# Designing a minibinder against ribosomal RNA large subunit methyltransferase H

The surface this binder covers on ribosomal RNA large subunit methyltransferase H is made of helices and a neighbouring loop. Aromatic and aliphatic side chains run across it, with charged residues alongside. The binder is a helical miniprotein of 63 residues.

Target sequence: MNIKILCVGKLSEKFLKDACDEYKKRISAFSKIEIIEIPEEKILTQTPSKLEIENVLKKEERRILNKISDSDFVITLEILGKSIGSEDFSKFLEDKMNDGNSKFIFVIGGSFGLGDEIKKRSNFKLSFSKFTLPHQLFRVVLLEQIYRAFKIMNNQIYHK

Starting binder: STKEELVAYIRRTMTEAFRASKAAGLDDYLDDLVGAMRPILKDLGLMTDEQIDRMVREIKAAR

Predicted structure:
């Protein structure tokens, strides 16, 4: 199984980087994992127009889509996505692996979210919160949920 | 330390979320954030369930 996390932007704080590195290390015991930071487009004004936001999203989504193959199973993190518990998320990943998917791509947008083309490419839209979290925190949350999903998979026979 | 900074960051984030959600009448927003952060705080050895519950009570009680 191969997991790739595509994240728009960089982590601003060492403590966030260290938390992500710890979970990446833990996940690596179960799966190949790669975290790729996509360059964030900068807007020079504090109150960008709708067109400026659309241009940012188009540039960012092009960079994201360039790292995705047709055979990849794409999971986007979206507020309006499906909220599922850790047991169901673990079973979802296991079922998709058993269906022949070997490459999973998780996508975290930047400050303006995700463009329409990456949302259309998505095979599954996942939500961790009904409300917006700070986007850098989503990376830590996602990594913990993936780690938890692997822990559940490896303990299913033990816990049954 | 880096661990203390992460705890402070999470506490600040939860406090801001609570204040914003209370002003907007969205009382379950803090609960969602706490649910997402609790396993992280425990897995990284930063806080116990009791410490997290106390932190949440302190945030809700603060002025």
């Amino acid at each position: 199984m191969n997991i790739k996390i595509l994240c728009v932007g960089k982590l601003s704080e060492k403590f966030l980087k260290d938390a992500c590195d710890e979970y990446k290390k833990r996940i690596s015991a179960f799966s190949k994992i790669e975290i790729i930071e996509i360059p964030e487009e900068k807007i020079l004004t504090q109150t960008p127009s709708k067109l400026e936001i659309e241009n940012v999203l188009k540039k960012e989504e092009r960079r994201i889509l360039n790292k995705i193959s047709d055979s990849d199973f794409v999971i986007t993190l979206e507020i309006l996505g499906k909220s599922i518990g850790s047991e169901d998320f673990s079973k979802f990943l296991e079922d998709k692996m058993n269906d022949g998917n070997s490459k999973f791509i998780f996508v975290i947008g930047g400050s303006f979210g995700l463009g329409d083309e990456i949302k259309k490419r998505s095979n599954f839209k996942l939500s961790f919160s009904k409300f917006t979290l700070p986007h850098q925190l989503f990376r830590v949350v996602l990594l913990e949920q993936i780690y938890r999903a692997f822990k559940i998979m490896n303990n299913q026979i033990y816990h049954k | 330390s880096t661990k203390e900074e992460l705890v402070a960051y999470i506490r600040r984030t939860m406090t801001e979320a609570f204040r914003a959600s209370k002003a907007a009448g969205l009382d379950d927003y803090l609960d969602d954030l706490v649910g997402a952060m609790r396993p992280i705080l425990k897995d990284l050895g930063l806080m116990t369930d009791e410490q997290i519950d106390r932190m949440v009570r302190e945030i809700k009680a603060a002025r």

At the start, binder helix 1 lies against the target's F15, L16, D18 and P134. Helix 2 runs from the target's loop residues F131 and L133, over L137, V140 and V141, to E144, Y23 and R26. All structures and binding effects described here are computed predictions, and none has been measured. Each trial mutates the best design so far, called the parent, and is compared with it.

Trial 1. I40R is predicted to weaken binding greatly. In the parent, I40 on helix 2 sits against the target's Y23, V140, V141 and E144, whereas the mutant cannot be placed on the target with confidence. Arginine could in principle pair with E144, but putting a charge against the valines probably costs more than that would return.

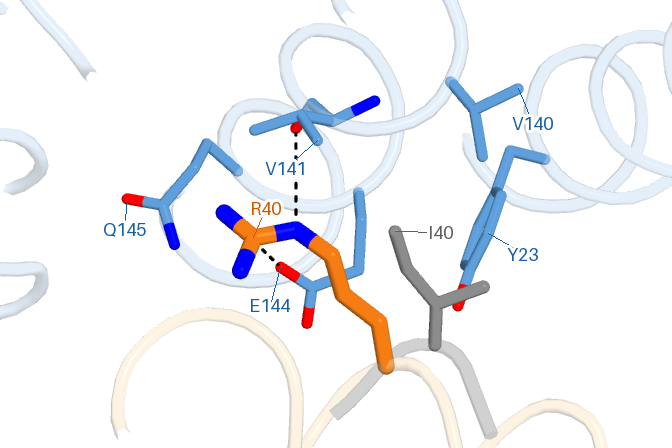
I40R beside target Y23, V140, V141 and E144, with the old side chain in gray, the new one in orange and target residues in blue. Here and below, any dashes link polar atoms that lie close in one sampled model; some don't hold up in repeat predictions, and the text doesn't count them.

Trial 2. With Y9R/P39A/I40L/D43E, the modelled interaction gets much weaker. All four positions touch the target in the parent: Y9 at F15 and L16, P39 at E144, I40 at the valines, and D43 at Y23 and R26. No reliable complex emerges for the mutant. Trading an aromatic ring for a charge beside F15 is a plausible cause, but the mutations cannot be separated.

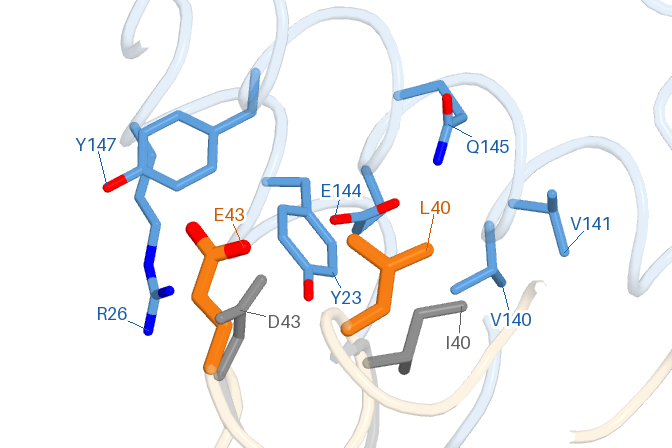
D43E and I40L laid onto the parent's pose, near target Y23, R26, V140 and V141.

Trial 3. The L44Y mutant is predicted to bind more weakly. L44 on helix 2 rests against the target's A19, E22 and Y23, and with tyrosine there the binder's position becomes uncertain. The longer, rigid ring may fit poorly against this helix.

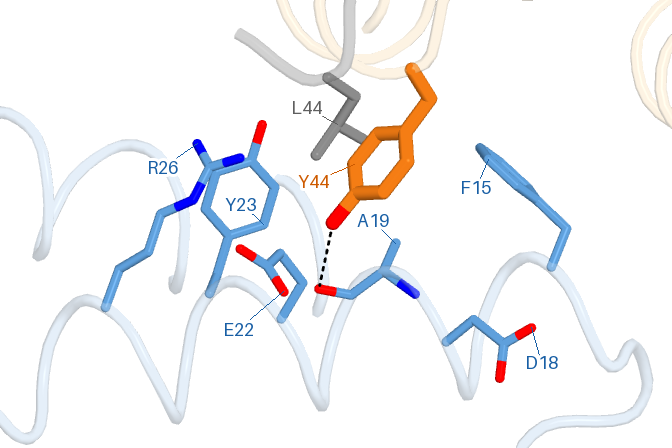
L44Y with target A19, E22, Y23 and their neighbours.

Trial 4. D32L/M37K makes the modelled interaction far weaker. Binder D32 only grazes the target loop from S129 to F131, while M37 lies against target L137. The mutant has no dependable binding arrangement. A lysine charge facing a leucine seems the likelier problem, although neither mutation is tested alone.

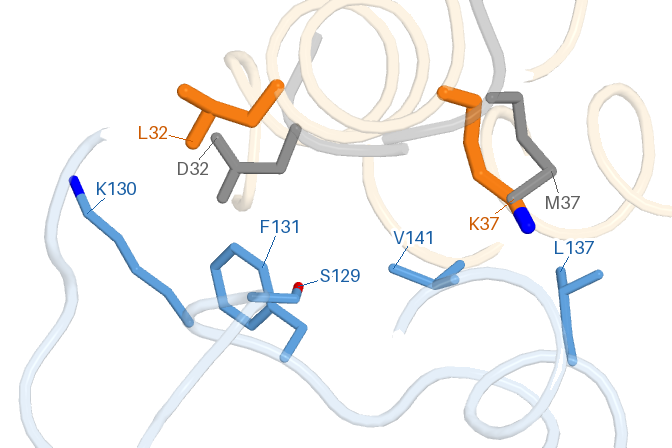
M37K and D32L laid onto the parent's pose, with target S129, K130, F131 and L137.

Trial 5. D43H is predicted to strengthen binding, and the mutant becomes the parent. D43 on helix 2 hydrogen-bonds to target Y23 but sits near E144, another negative charge. Histidine keeps this position's backbone hydrogen bond to target R26, adds hydrogen bonds to R26 and E144, and leans on R26 and Y147. Replacing a repulsion with a hydrogen bond may explain the gain. It comes despite the loss of Y23 contacts from binder positions 40 and 43, and of binder Y29's hydrogen bond to the backbone of target T132.

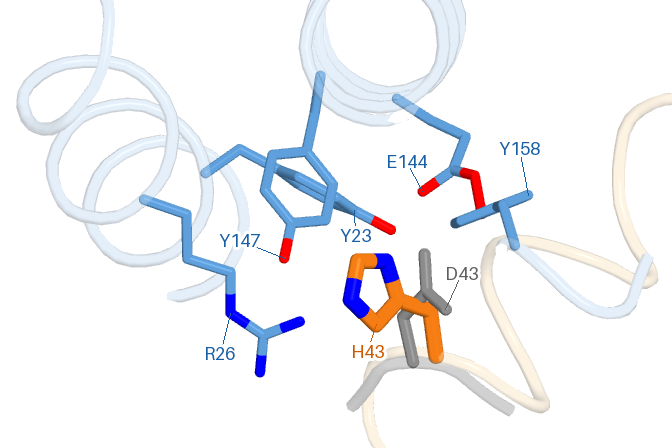
D43H among target Y23, R26, E144 and Y147.

Trial 6. Y29F/L44N is predicted to bind much more weakly than the new parent. Binder Y29 touches target F131, and L44 covers A19, E22 and Y23; the mutant's contacts are too uncertain to read. Phenylalanine preserves the ring at 29, so suspicion falls mainly on asparagine, which puts a polar amide where leucine offers nonpolar surface.

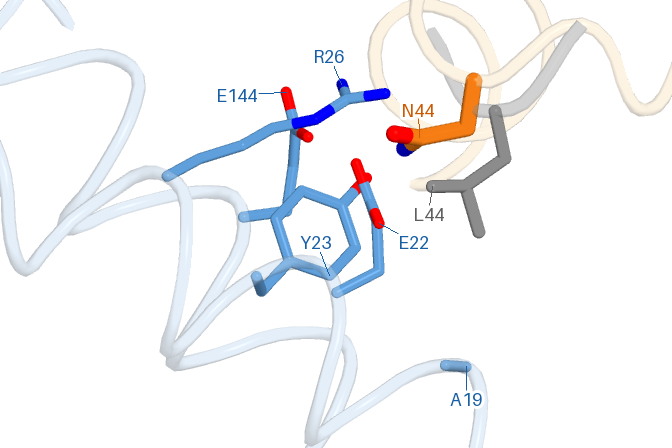
L44N laid onto the parent's pose, beside target A19, E22 and Y23.

Trial 7. With T13A/A36L, the modelled interaction gets stronger, and both mutations are carried forward. In this parent A36 has no steady partner, while leucine reaches the target's F128. On helix 1, alanine at 13 keeps threonine's contact with target P134 but gives up its packing against L137. Binder Y9 also gains P134, and H43 loses its side-chain hydrogen bond to R26. The new hydrophobic contact at 36 is an appealing explanation, though T13A may share the credit.

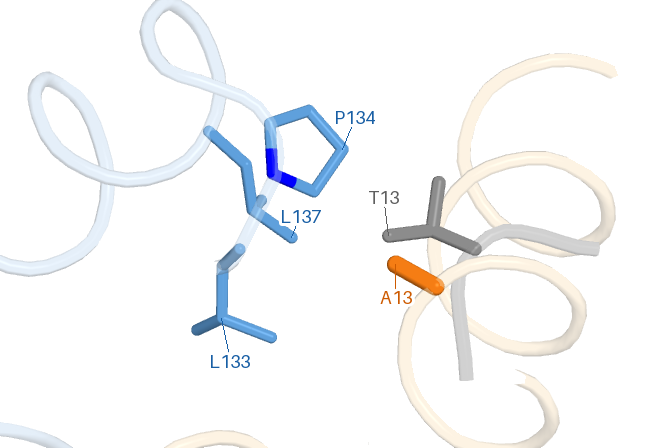
T13A next to target L133, P134 and L137.

Trial 8. L36F/I40K is predicted to weaken binding sharply. The parent's L36 meets target F128 and its I40 meets V140, V141 and E144, but the mutant finds no convincing placement. The result echoes I40R, suggesting again that the valine patch disfavors a positive charge, though L36F could contribute.

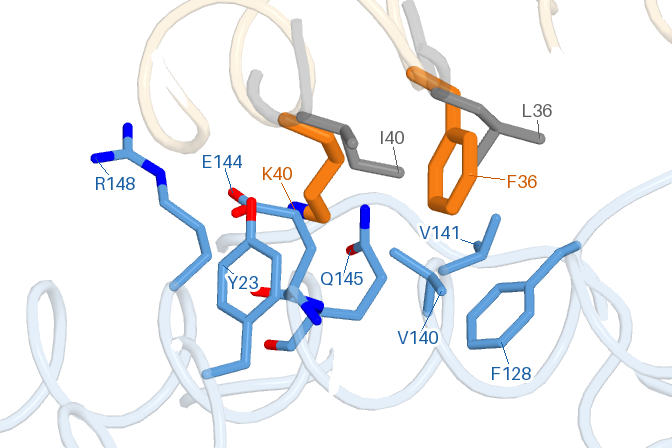
I40K and L36F laid onto the parent's pose, with target F128, V140, V141 and E144.

Trial 9. The A24Y/L36F mutant is predicted to bind more weakly. Position 24 on helix 1 makes no lasting target contact as either residue. Phenylalanine at 36 retains target F128 and adds V141, so the contacts do not explain the decline. Touching more of the target is no guarantee of a better design.

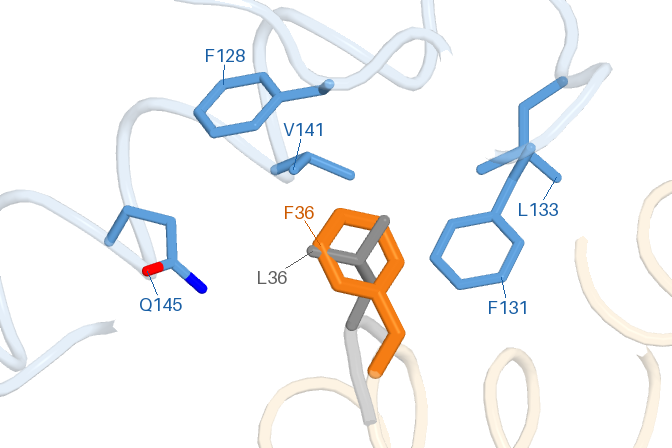
L36F with target F128, F131, L133 and V141.

Trial 10. L33Y/I40Y leaves the modelled interaction much weaker. Binder L33 normally lies against target L133, and I40 against V140, V141 and E144. With both changed, the complex cannot be modelled confidently. Two bulky rings with polar tips may keep helix 2 from settling onto the surface.

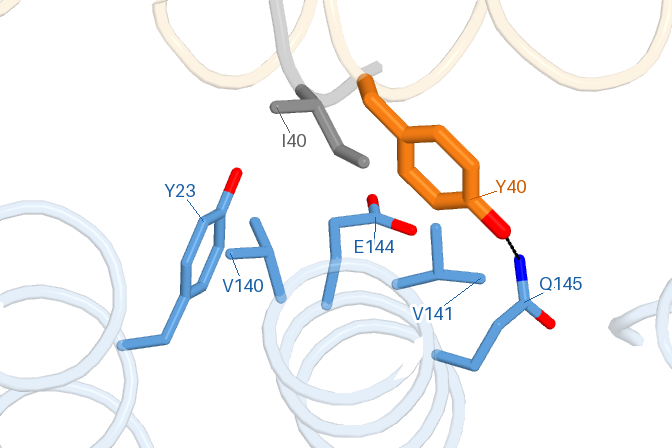
I40Y near target Y23, V140, V141 and E144.

Trial 11. Y29F/L33V/H43D/R54Q is predicted to bind more tightly and becomes the parent. F29 keeps target F131 while losing tyrosine's hydrogen bond to S129, and V33 touches F131 as well as the L133 that leucine contacts. Aspartate at 43 gives up histidine's hydrogen bond to E144 and again sits near that negative charge, but its hydrogen bond to Y23 returns, as does I40's contact with Y23. Position 54 on helix 3 has no steady contact either way, and binder A13 and S21 lose P134 and F131 respectively. Rearranged packing around F131 may help, but the gain belongs to the whole set and does not show that aspartate beats histidine.

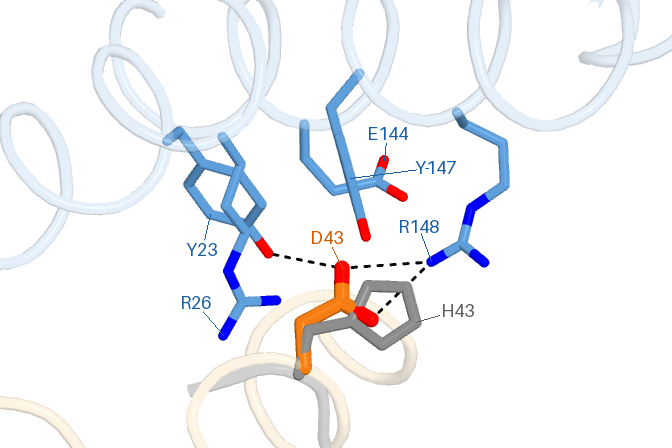
H43D among target Y23, R26, E144 and Y147.

Trial 12. L6I is predicted to weaken binding greatly. Both isomers touch target F15, but the mutant's T2 loses K14 and F15, and its E5 loses F15 too. Isoleucine branches closer to the backbone, which may nudge the start of helix 1 away from the target. Binder D43 gains a salt bridge to R26 and a hydrogen bond to Y158, apparently without making up the difference.

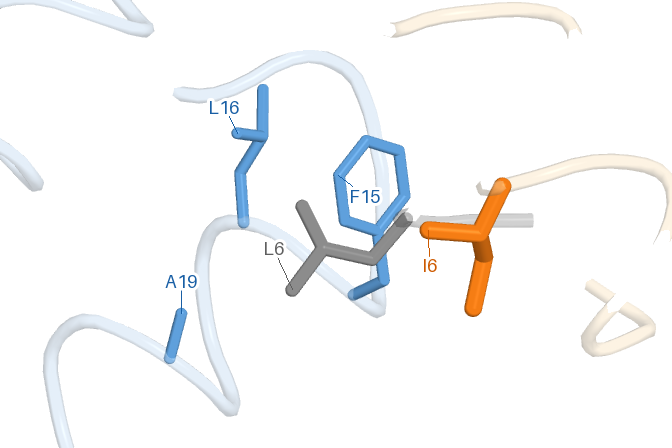
L6I beside target F15, L16 and A19.

Trial 13. With T2S, the modelled interaction is essentially unchanged, and the parent keeps T2. Threonine rests against the target's K14 and F15, whereas serine, lacking the methyl group, hydrogen-bonds to D18 instead. The two kinds of contact seem to be worth about the same.

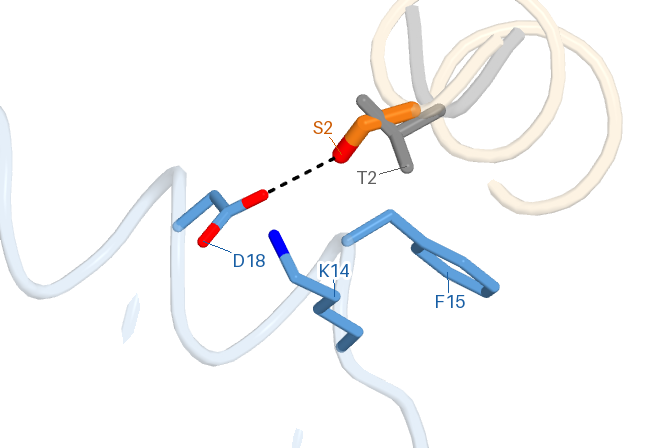
T2S with target K14, F15 and D18.

Trial 14. T2D/F29Y/D43E/L44F is predicted to bind far more weakly. D2 exchanges threonine's packing for a salt bridge to target K14, but lies near the like-charged D18. Y29 adds K130 to its F131 contact, E43 trades hydrogen bonds with Y23 and R26 for a salt bridge to R26, and F44 keeps leucine's partners. Repulsion at 2, lost hydrogen bonds at 43 or bulk at 44 could each be responsible, and the new salt bridges do not rescue the design.

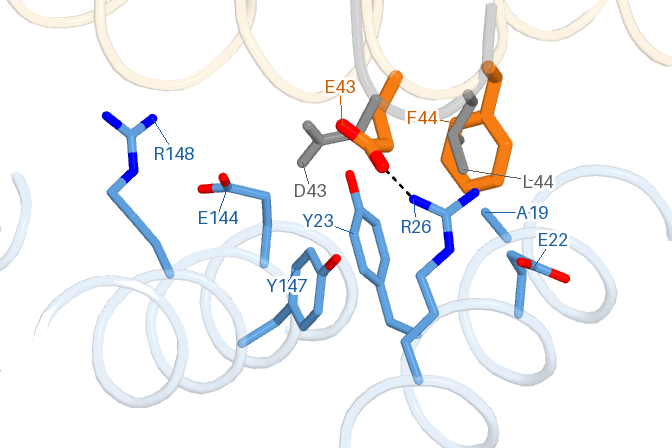
D43E and L44F near target A19, E22, Y23 and R26.

Trial 15. The modelled interaction for V33A/L36H/P39A/L44I gets much weaker. A33 no longer reaches target F131 or L133, H36 keeps F128 but loses V141, and I44 loses A19, while A39 still touches E144. Contacts along helix 1 also shift, and D43 loses its backbone hydrogen bond to R26. Thinner hydrophobic packing along helix 2 is a reasonable reading, with no single mutation isolated.

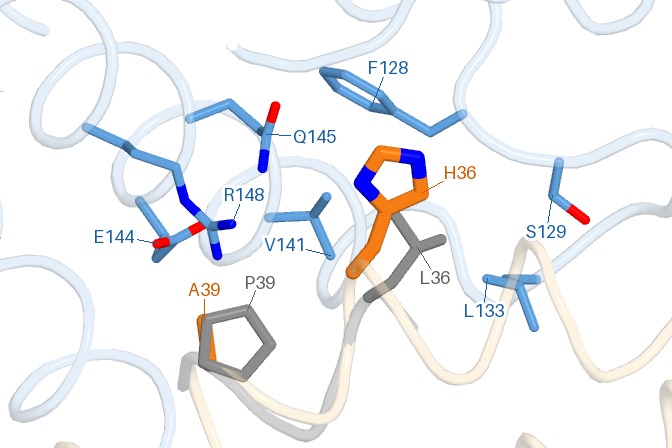
L36H and P39A with target F128, V141 and E144.

Trial 16. Y9W/P39R is predicted to weaken binding by a wide margin. Tryptophan retains tyrosine's contacts with target F15, L16, P134 and L137 and adds Q136. Where proline simply touches E144, arginine forms a salt bridge with it, but also approaches the target's positive R148. Elsewhere, binder T2, A17 and V33 lose K14, F131 and L133 respectively, so repulsion or displacement by the larger side chains may outweigh the additions.

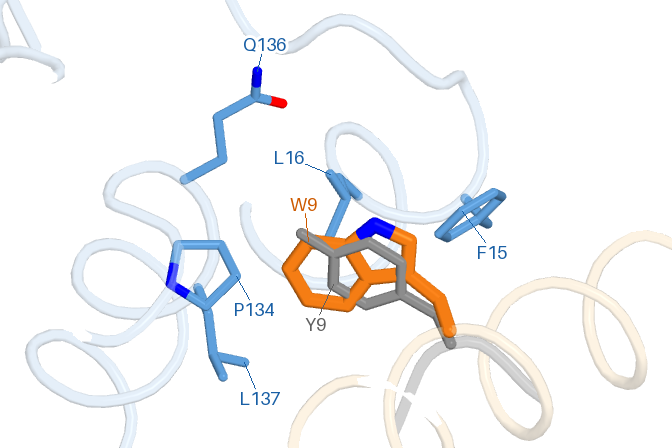
Y9W among target F15, L16, P134, Q136 and L137.

Trial 17. A13L/A17F/P39K/D43E is predicted to bind much more weakly. In the parent, A13 just brushes target F131 and L137, A17 sits against F131, P39 meets E144, and D43 bonds to Y23 and R26. The mutant gives no trustworthy complex. Enlarging both alanines may crowd the target loop, although the changes on helix 2 could matter as much.

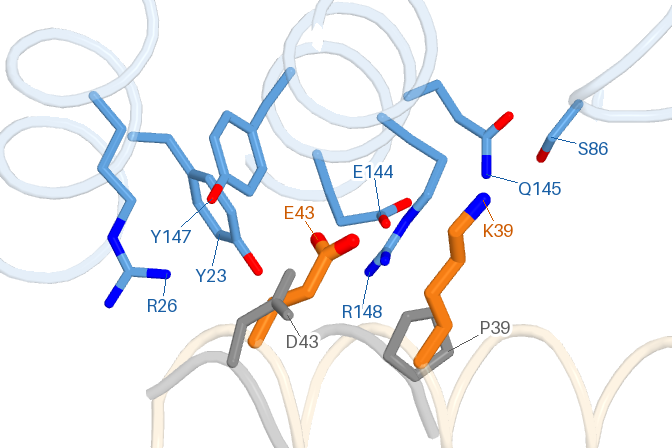
D43E and P39K laid onto the parent's pose, with target Y23, R26, E144 and R148.

The best design overall comes from trial 11 and is predicted to bind far more tightly than the start, with a confidently modelled interface. It carries T13A/Y29F/L33V/A36L/R54Q, position 43 having returned to aspartate.

Final binder: STKEELVAYIRRAMTEAFRASKAAGLDDFLDDVVGLMRPILKDLGLMTDEQIDQMVREIKAAR

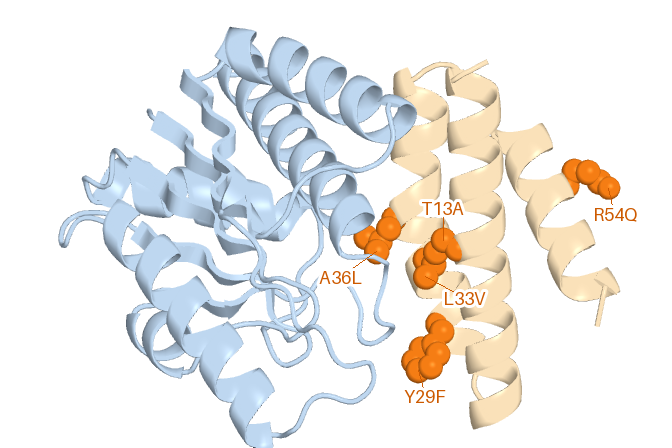
The final complex, with the target in pale blue, the binder in pale orange and side chains that differ from the start as orange spheres.

Against this target, the predictions favor a stripe of medium-sized hydrophobic side chains on binder helix 2. V33 meets the target's F131 and L133, L36 meets F128 and V141, M37 meets L137, I40 covers V140 and V141, and L44 rests on A19, E22 and Y23. The binder's aromatic F29 and small A17 and A20 complete the packing around target F131. On helix 1, the favored residues against target F15 are leucine at 6 and tyrosine at 9, while position 2 accepts threonine or serine. Position 43 suits a hydrogen-bonding side chain, either aspartate facing target Y23 or histidine facing E144.

The clearest things to avoid, each predicted to weaken binding alone, are arginine at 40, isoleucine at 6 and tyrosine at 44. Combined mutations cast less certain doubt on lysine at 37 or 40, a positive charge at 39, glutamate at 43, asparagine at 44 and larger aromatic side chains at 9, 17, 33, 36 or 40. Overall, the models favor nonpolar side chains of the right size and shape over added bulk or extra salt bridges.